User: The target is the stress-response A/B barrel domain-containing protein from Rhizoctonia solani.

Target sequence: MIIHFVLFKLKSQPGATQEQLDEFKKSARREIADALGKVPGPFVPMQFGAPLLTERTKDYDFALFARFKDRTALDAYAVSDEHTSVVNNVIRPRTELEETIDYDLEIPDDTW

Starting minibinder: SLEEMERVLAEVMAESDRTPESFREKAEEKAGQLSSEKLREDFLDAVREGVEAGKEYPAHQQYYYAVKYALDQMRALAQ

Predicted starting complex, target first:
Amino acid sequence: MIIHFVLFKLKSQPGATQEQLDEFKKSARREIADALGKVPGPFVPMQFGAPLLTERTKDYDFALFARFKDRTALDAYAVSDEHTSVVNNVIRPRTELEETIDYDLEIPDDTW
Amino acid sequence: SLEEMERVLAEVMAESDRTPESFREKAEEKAGQLSSEKLREDFLDAVREGVEAGKEYPAHQQYYYAVKYALDQMRALAQ
């Protein structure tokens, strides 16, 4: 199976207080997770999270973890209108998209 | 037909290295599977235009947007 592992940097707001920035980032994580979670393709629901510890994250502060049956399923998801619409309308306004790390790897199906 | 182009595109995607250059190179290798010169020309034109359109996106997305726009153009040509 294919693991689709992505790290995002959520956007900062110039002039925002720390409280305002924290609330913006919490809302951004929720909205991205809700929108991407509706996109078909993964054979189990996608998982999302913020880092447990921030000291070694290099400012990455949101991650997703998705499982695809094979590369064909991943590629179909990635080019789908549903996915590209979420990227352009939900993810791009909330993330430093050029900083996004996309780390896809193949693992044996019996990893569980 | 569109079905033929989509089938060849699926093979290109399965065998490419998920870069725009690999996509173009693999598409050129497999275009000979198409049943007519017109289908081959339409397929390759769609791929080239898709790769150009994908350049407007971040590097890690350029492959997928290149493929998406190529597919959109193949569908438009089939109408």

Reply: All the structures and outcomes here are computed, and none comes from an experiment.

User: What does Y64L do, in the binder's fourth helix?

Reply: It is predicted to weaken binding. The binder's Y64 hydrogen-bonds to target D75 and rests against D75, A78 and V79 on a target helix. With leucine, the binder cannot be placed reliably. Leucine has neither a ring nor a polar group, and either loss could matter. The starting design remains the parent sequence.

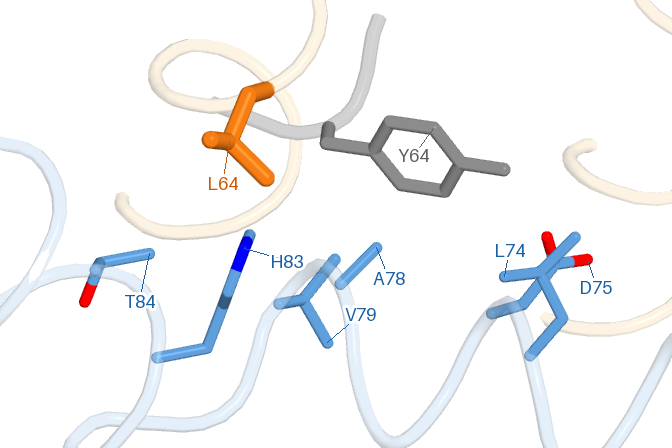
Y64L beside target D75, A78 and V79, with the old side chain gray, the new one orange and target residues blue. In every panel, a dashed line is a polar contact in that particular model; the discussion ignores those that don't recur across predictions.

User: What about R18Y+Y64H, which also changes the loop after the first helix?

Reply: This design is predicted to bind more tightly. The binder's R18 lies against target R71, bringing like charges together. Y18 removes that repulsion, and both hydrogen-bonds to and packs against target R71 and D75. H64 preserves the contacts of Y64, while binder Y63 gains a hydrogen bond to R71. The loop shows the clearer chemical change, but the edits arrive together, so neither can take the credit alone. Both enter the parent sequence.

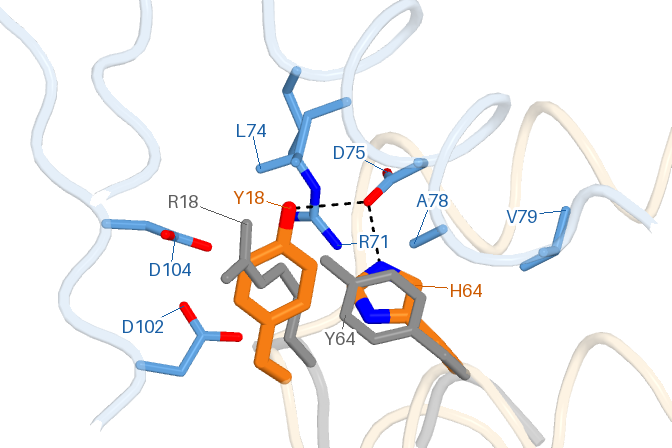
R18Y+Y64H with target R71, D75, A78 and V79.

User: How does Q61D+H64R fare, both in the fourth helix?

Reply: The pair is predicted to weaken binding sharply, and it leaves no dependable model of the complex. In the parent sequence, Q61 touches target L97 and H64 bonds to target D75. Aspartate may put a charge against a hydrophobic surface, and arginine, though opposite in charge to D75, may fit poorly where a ring sat. Either could be responsible, and neither is kept.

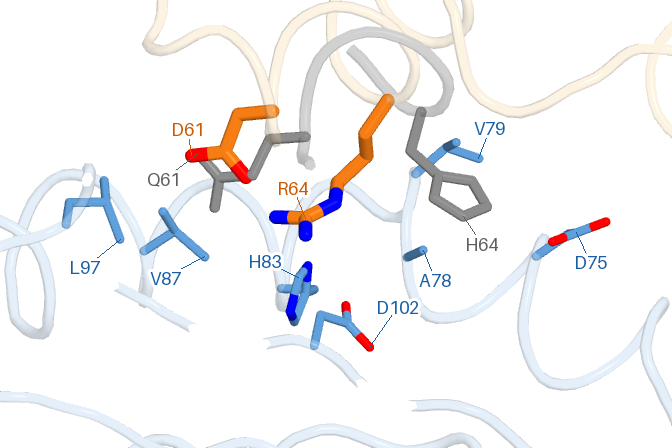
Q61D+H64R near target D75, A78, V79 and L97.

User: And P58G+K68R, in the fourth helix and the loop before it?

Reply: Predicted binding is essentially unchanged. The binder's P58 packs against target L97 and E98, whereas glycine only grazes E98. R68 keeps the salt bridge that K68 makes with target D81, and adds hydrogen bonds to T84 and the backbone of V79 and S80. Binder H64 and Y65 lose some packing, though. Gains and losses may cancel, and the parent sequence stays as it is.

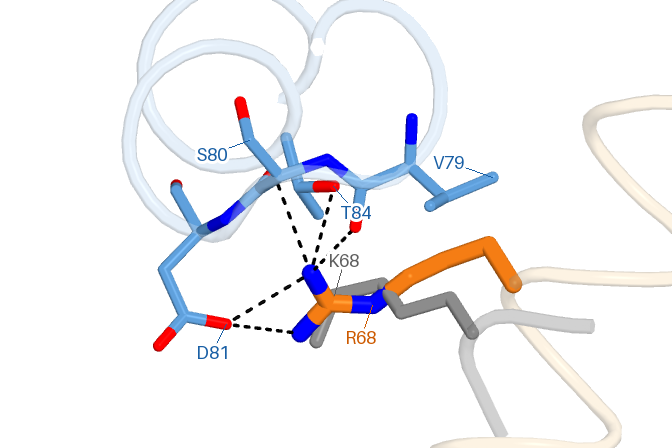
K68R with target V79, S80, D81 and T84.

User: What happens with Q61M?

Reply: The design is predicted to bind much more tightly. Both side chains touch target L97, but methionine replaces a polar amide with a flexible, hydrophobic group, probably a better match for leucine. Nearby, binder Y57 gains a hydrogen bond to target N88, and binder Y65 now meets target V87. Q61M is carried forward.

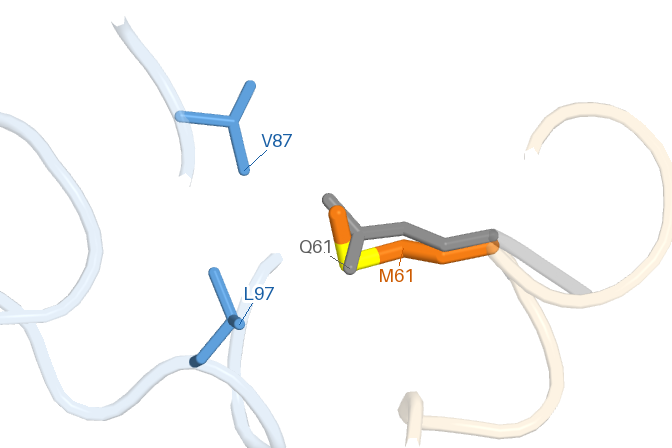
Q61M beside target V87 and L97.

User: What comes of Y18V+Y63L, in the first loop and fourth helix?

Reply: Binding is predicted to weaken greatly, so the parent sequence stands. The binder's Y18 and Y63 both hydrogen-bond to target R71, and Y18 also engages D75. Valine and leucine side chains cannot make those bonds, which may be why no convincing bound arrangement emerges. The share of each edit is unknown.

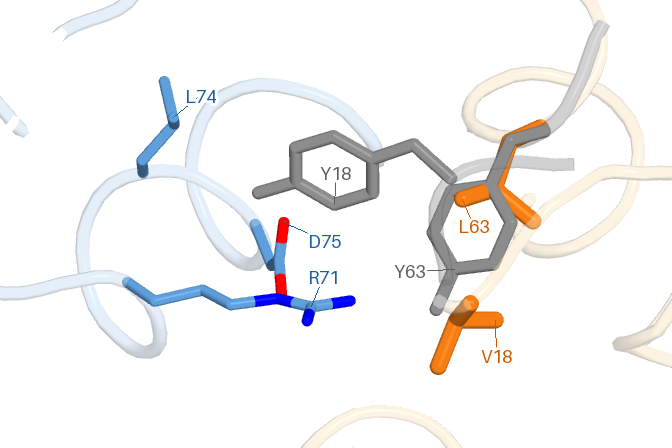
Y18V+Y63L, overlaid on the parent sequence's pose, near target R71, L74 and D75.

User: How about Y18F+E56K, which includes a change in the third helix?

Reply: This design is predicted to bind far more weakly, and its position on the target is uncertain. Phenylalanine lacks the hydroxyl that lets binder Y18 bond to target R71 and D75. Binder E56 only brushes target R92, but lysine there could bring some repulsion. The pair does not separate these effects, and it is set aside.

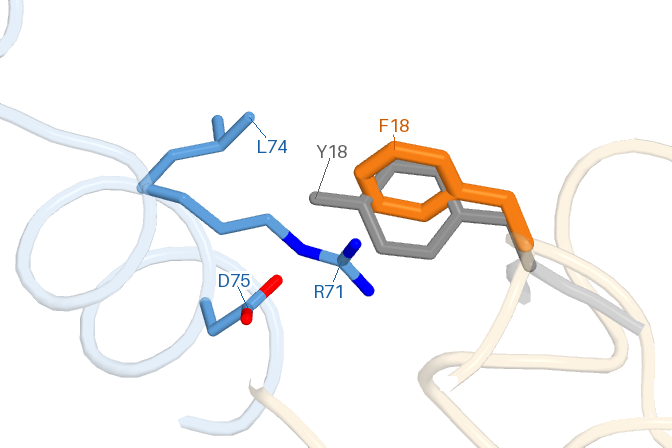
Y18F near target R71, L74 and D75.

User: What does H64F do?

Reply: It is predicted to weaken binding and is not kept. Phenylalanine covers target D75, A78 and V79 as histidine does, but the hydrogen bond to D75 disappears. Together with Y64L, this suggests that binder position 64 does best with a ring that can also donate a hydrogen bond.

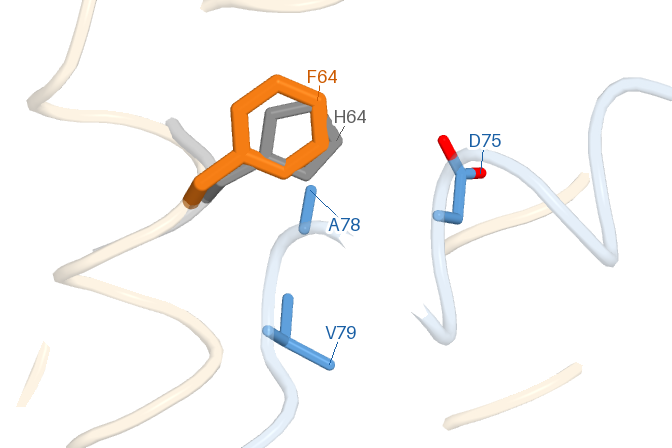
H64F against target D75, A78 and V79.

User: And Y18F by itself?

Reply: Even alone, it is predicted to weaken binding greatly. F18 still leans on target R71, but loses the hydrogen bonds to R71 and D75 and the packing on D75. Binder H64 also stops packing against D75. Since the edit removes only a hydroxyl, that group appears central to this patch, and a large loss does not require E56K. The parent sequence keeps Y18.

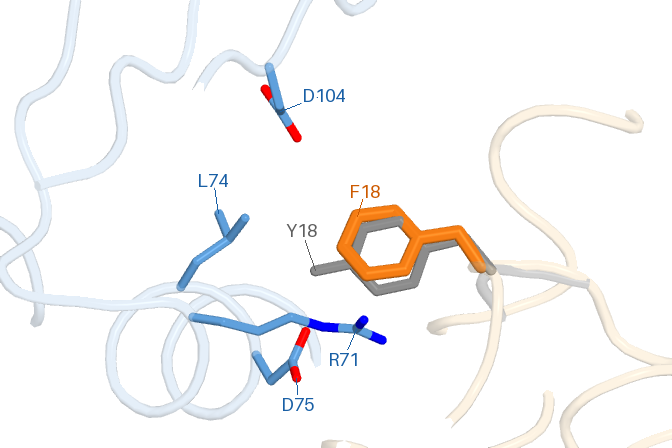
Y18F with target R71, L74 and D75.

User: What about S16Q, in the same loop?

Reply: Much weaker binding is predicted, so serine stays. The binder's S16 hydrogen-bonds to target R71 through its backbone. Glutamine bonds to R71 through its side chain instead, and binder Y18 loses its packing on target D75. The longer residue may disturb the loop, although these modest changes do not fully explain so large a loss.

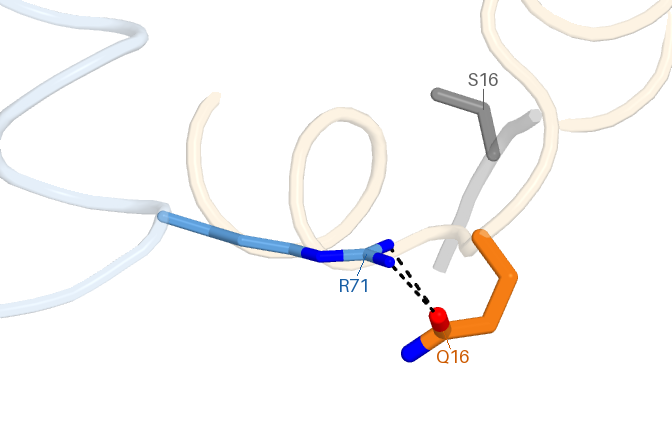
S16Q beside target R71, with the old binder overlaid on the new pose.

User: How does M13N+S16Y turn out, in the first helix and that loop?

Reply: It is predicted to bind far more weakly, with no trustworthy placement on the target. In the parent sequence, the backbones of M13 and S16 hydrogen-bond to target R71, and M13 packs against D75. Asparagine may give up that packing, and tyrosine may crowd the loop. Crowding would fit S16Q too, but neither edit is isolated here. Both are dropped.

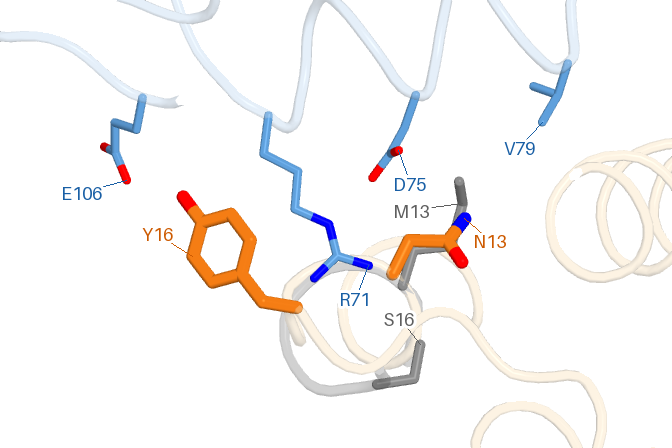
M13N+S16Y, overlaid on the parent sequence's pose, near target R71, D75 and V79.

User: What is the effect of P58Y?

Reply: The design is predicted to bind about as tightly as the parent sequence, which keeps its proline. Tyrosine lies against target L97 and E98 just as proline does. Binder H60 gains a hydrogen bond to the L97 backbone, while binder Y57 loses its bond to target N88. Position 58 seems tolerant, with no evident reward for extra bulk.

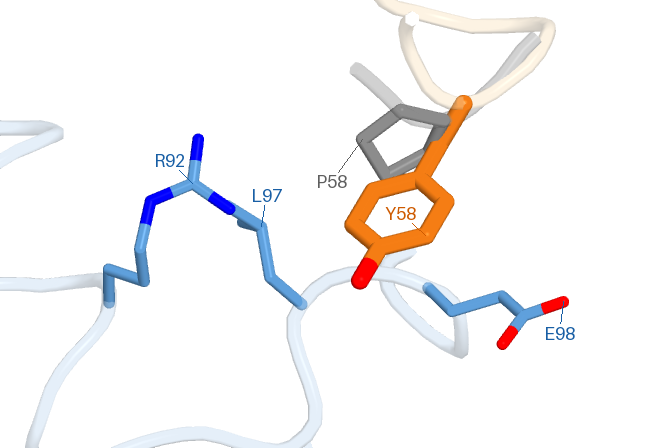
P58Y with target R92, L97 and E98.

User: And Y57W, next to it in the loop?

Reply: This edit is predicted to strengthen binding. The binder's Y57 touches and hydrogen-bonds to target N88. Tryptophan gives up the bond but spreads across target V87, N88, R92 and L97. That broader cover of hydrophobic side chains and an arginine probably outweighs both the lost bond and binder Y65's lost contact with V87. Y57W joins the parent sequence.

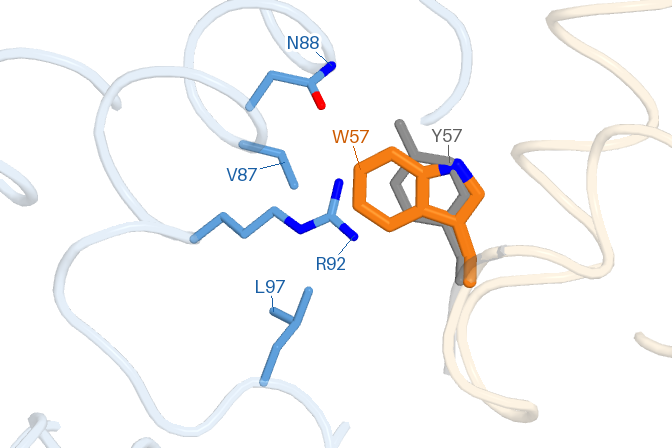
Y57W among target V87, N88, R92 and L97.

User: What does H60K do, early in the fourth helix?

Reply: The design is predicted to bind more weakly, so histidine stays. Like H60, lysine touches target T100, and it adds hydrogen bonds to the backbone of L97, E98 and T100. Across the interface, however, binder Y63 loses its bond to target R71. The new bonds may not repay the cost of pinning down a flexible, charged side chain, but the contacts leave the cause unsettled.

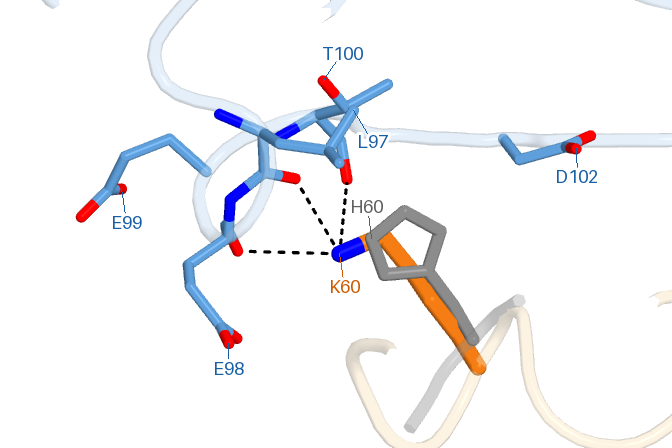
H60K beside target L97, E98 and T100.

User: What about Y18F+K68I?

Reply: The combination is predicted to weaken binding severely and is not adopted. F18 packs against target R71 and L74 without tyrosine's hydrogen bonds. I68 keeps contact with target V79 but loses the salt bridge to D81 and the packing on T84. Since Y18F alone brings a large predicted loss in an earlier parent sequence, this says little about the value of the salt bridge.

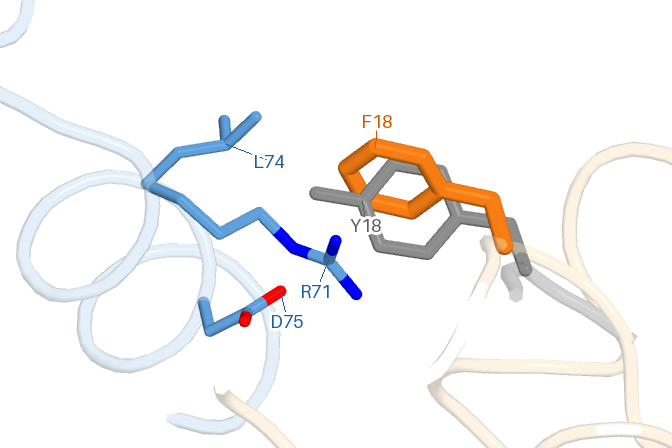
Y18F beside target R71, L74 and D75.

User: And Y18Q?

Reply: It is predicted to bind much more weakly, and Y18 stays. Glutamine still touches target R71 and hydrogen-bonds to D75, but it neither bonds to R71 nor packs on D75. Binder Y63 also loses its bond to R71, and binder H64 its packing on D75. A polar group alone appears insufficient, as does the bare ring of phenylalanine. Tyrosine supplies both.

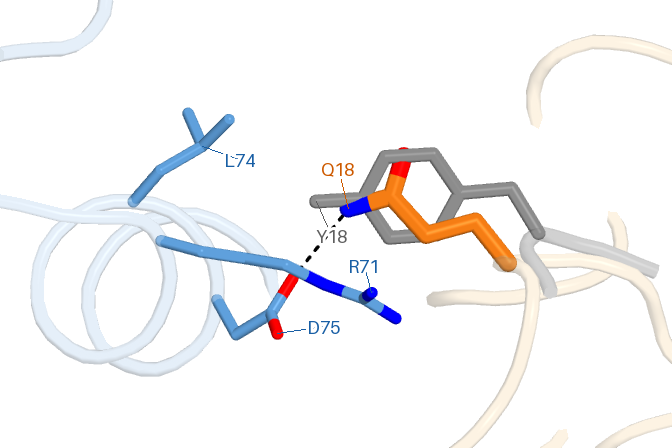
Y18Q with target R71, L74 and D75.

User: Which design is best overall?

Reply: The one carrying R18Y+Y57W+Q61M+Y64H. It is predicted to bind far more tightly than the starting design, and its interface is modelled with confidence.

Final sequence: SLEEMERVLAEVMAESDYTPESFREKAEEKAGQLSSEKLREDFLDAVREGVEAGKEWPAHMQYHYAVKYALDQMRALAQ

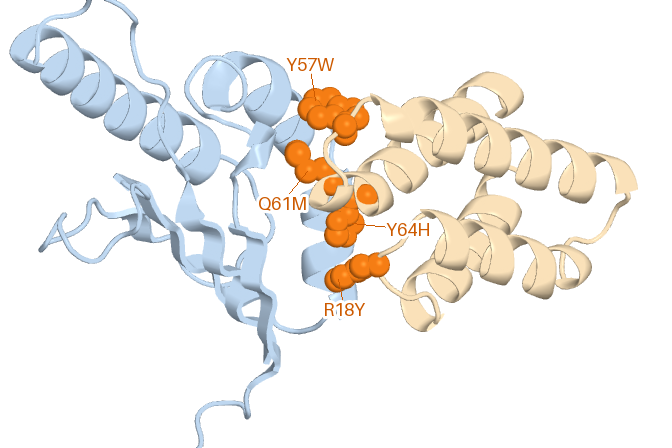
The whole final complex, with the target pale blue, the binder pale orange and the side chains that differ from the start as orange spheres.

User: What does this target want from a binder?

Reply: Around target R71 and D75, the predictions favor neutral rings that can form hydrogen bonds. Binder position 18 needs tyrosine, engaging both residues. Position 64 suits histidine or tyrosine, bonding to D75 while covering A78 and V79. Binder Y63 and the backbones of M13 and S16 also hold R71, and position 16 seems best kept small.

Around target V87 and L97, they favor hydrophobic cover, with tryptophan at binder position 57 and methionine at 61. Binder K68 pairs with target D81, though its contribution is not isolated, and position 58 tolerates proline or tyrosine.

The predictions argue against removing the ring or hydroxyl at 18, putting a purely hydrophobic residue at 64, enlarging 16 or placing lysine at 60. Extra hydrogen bonds alone do not ensure tighter predicted binding, and are best weighed against what the rest of the interface loses.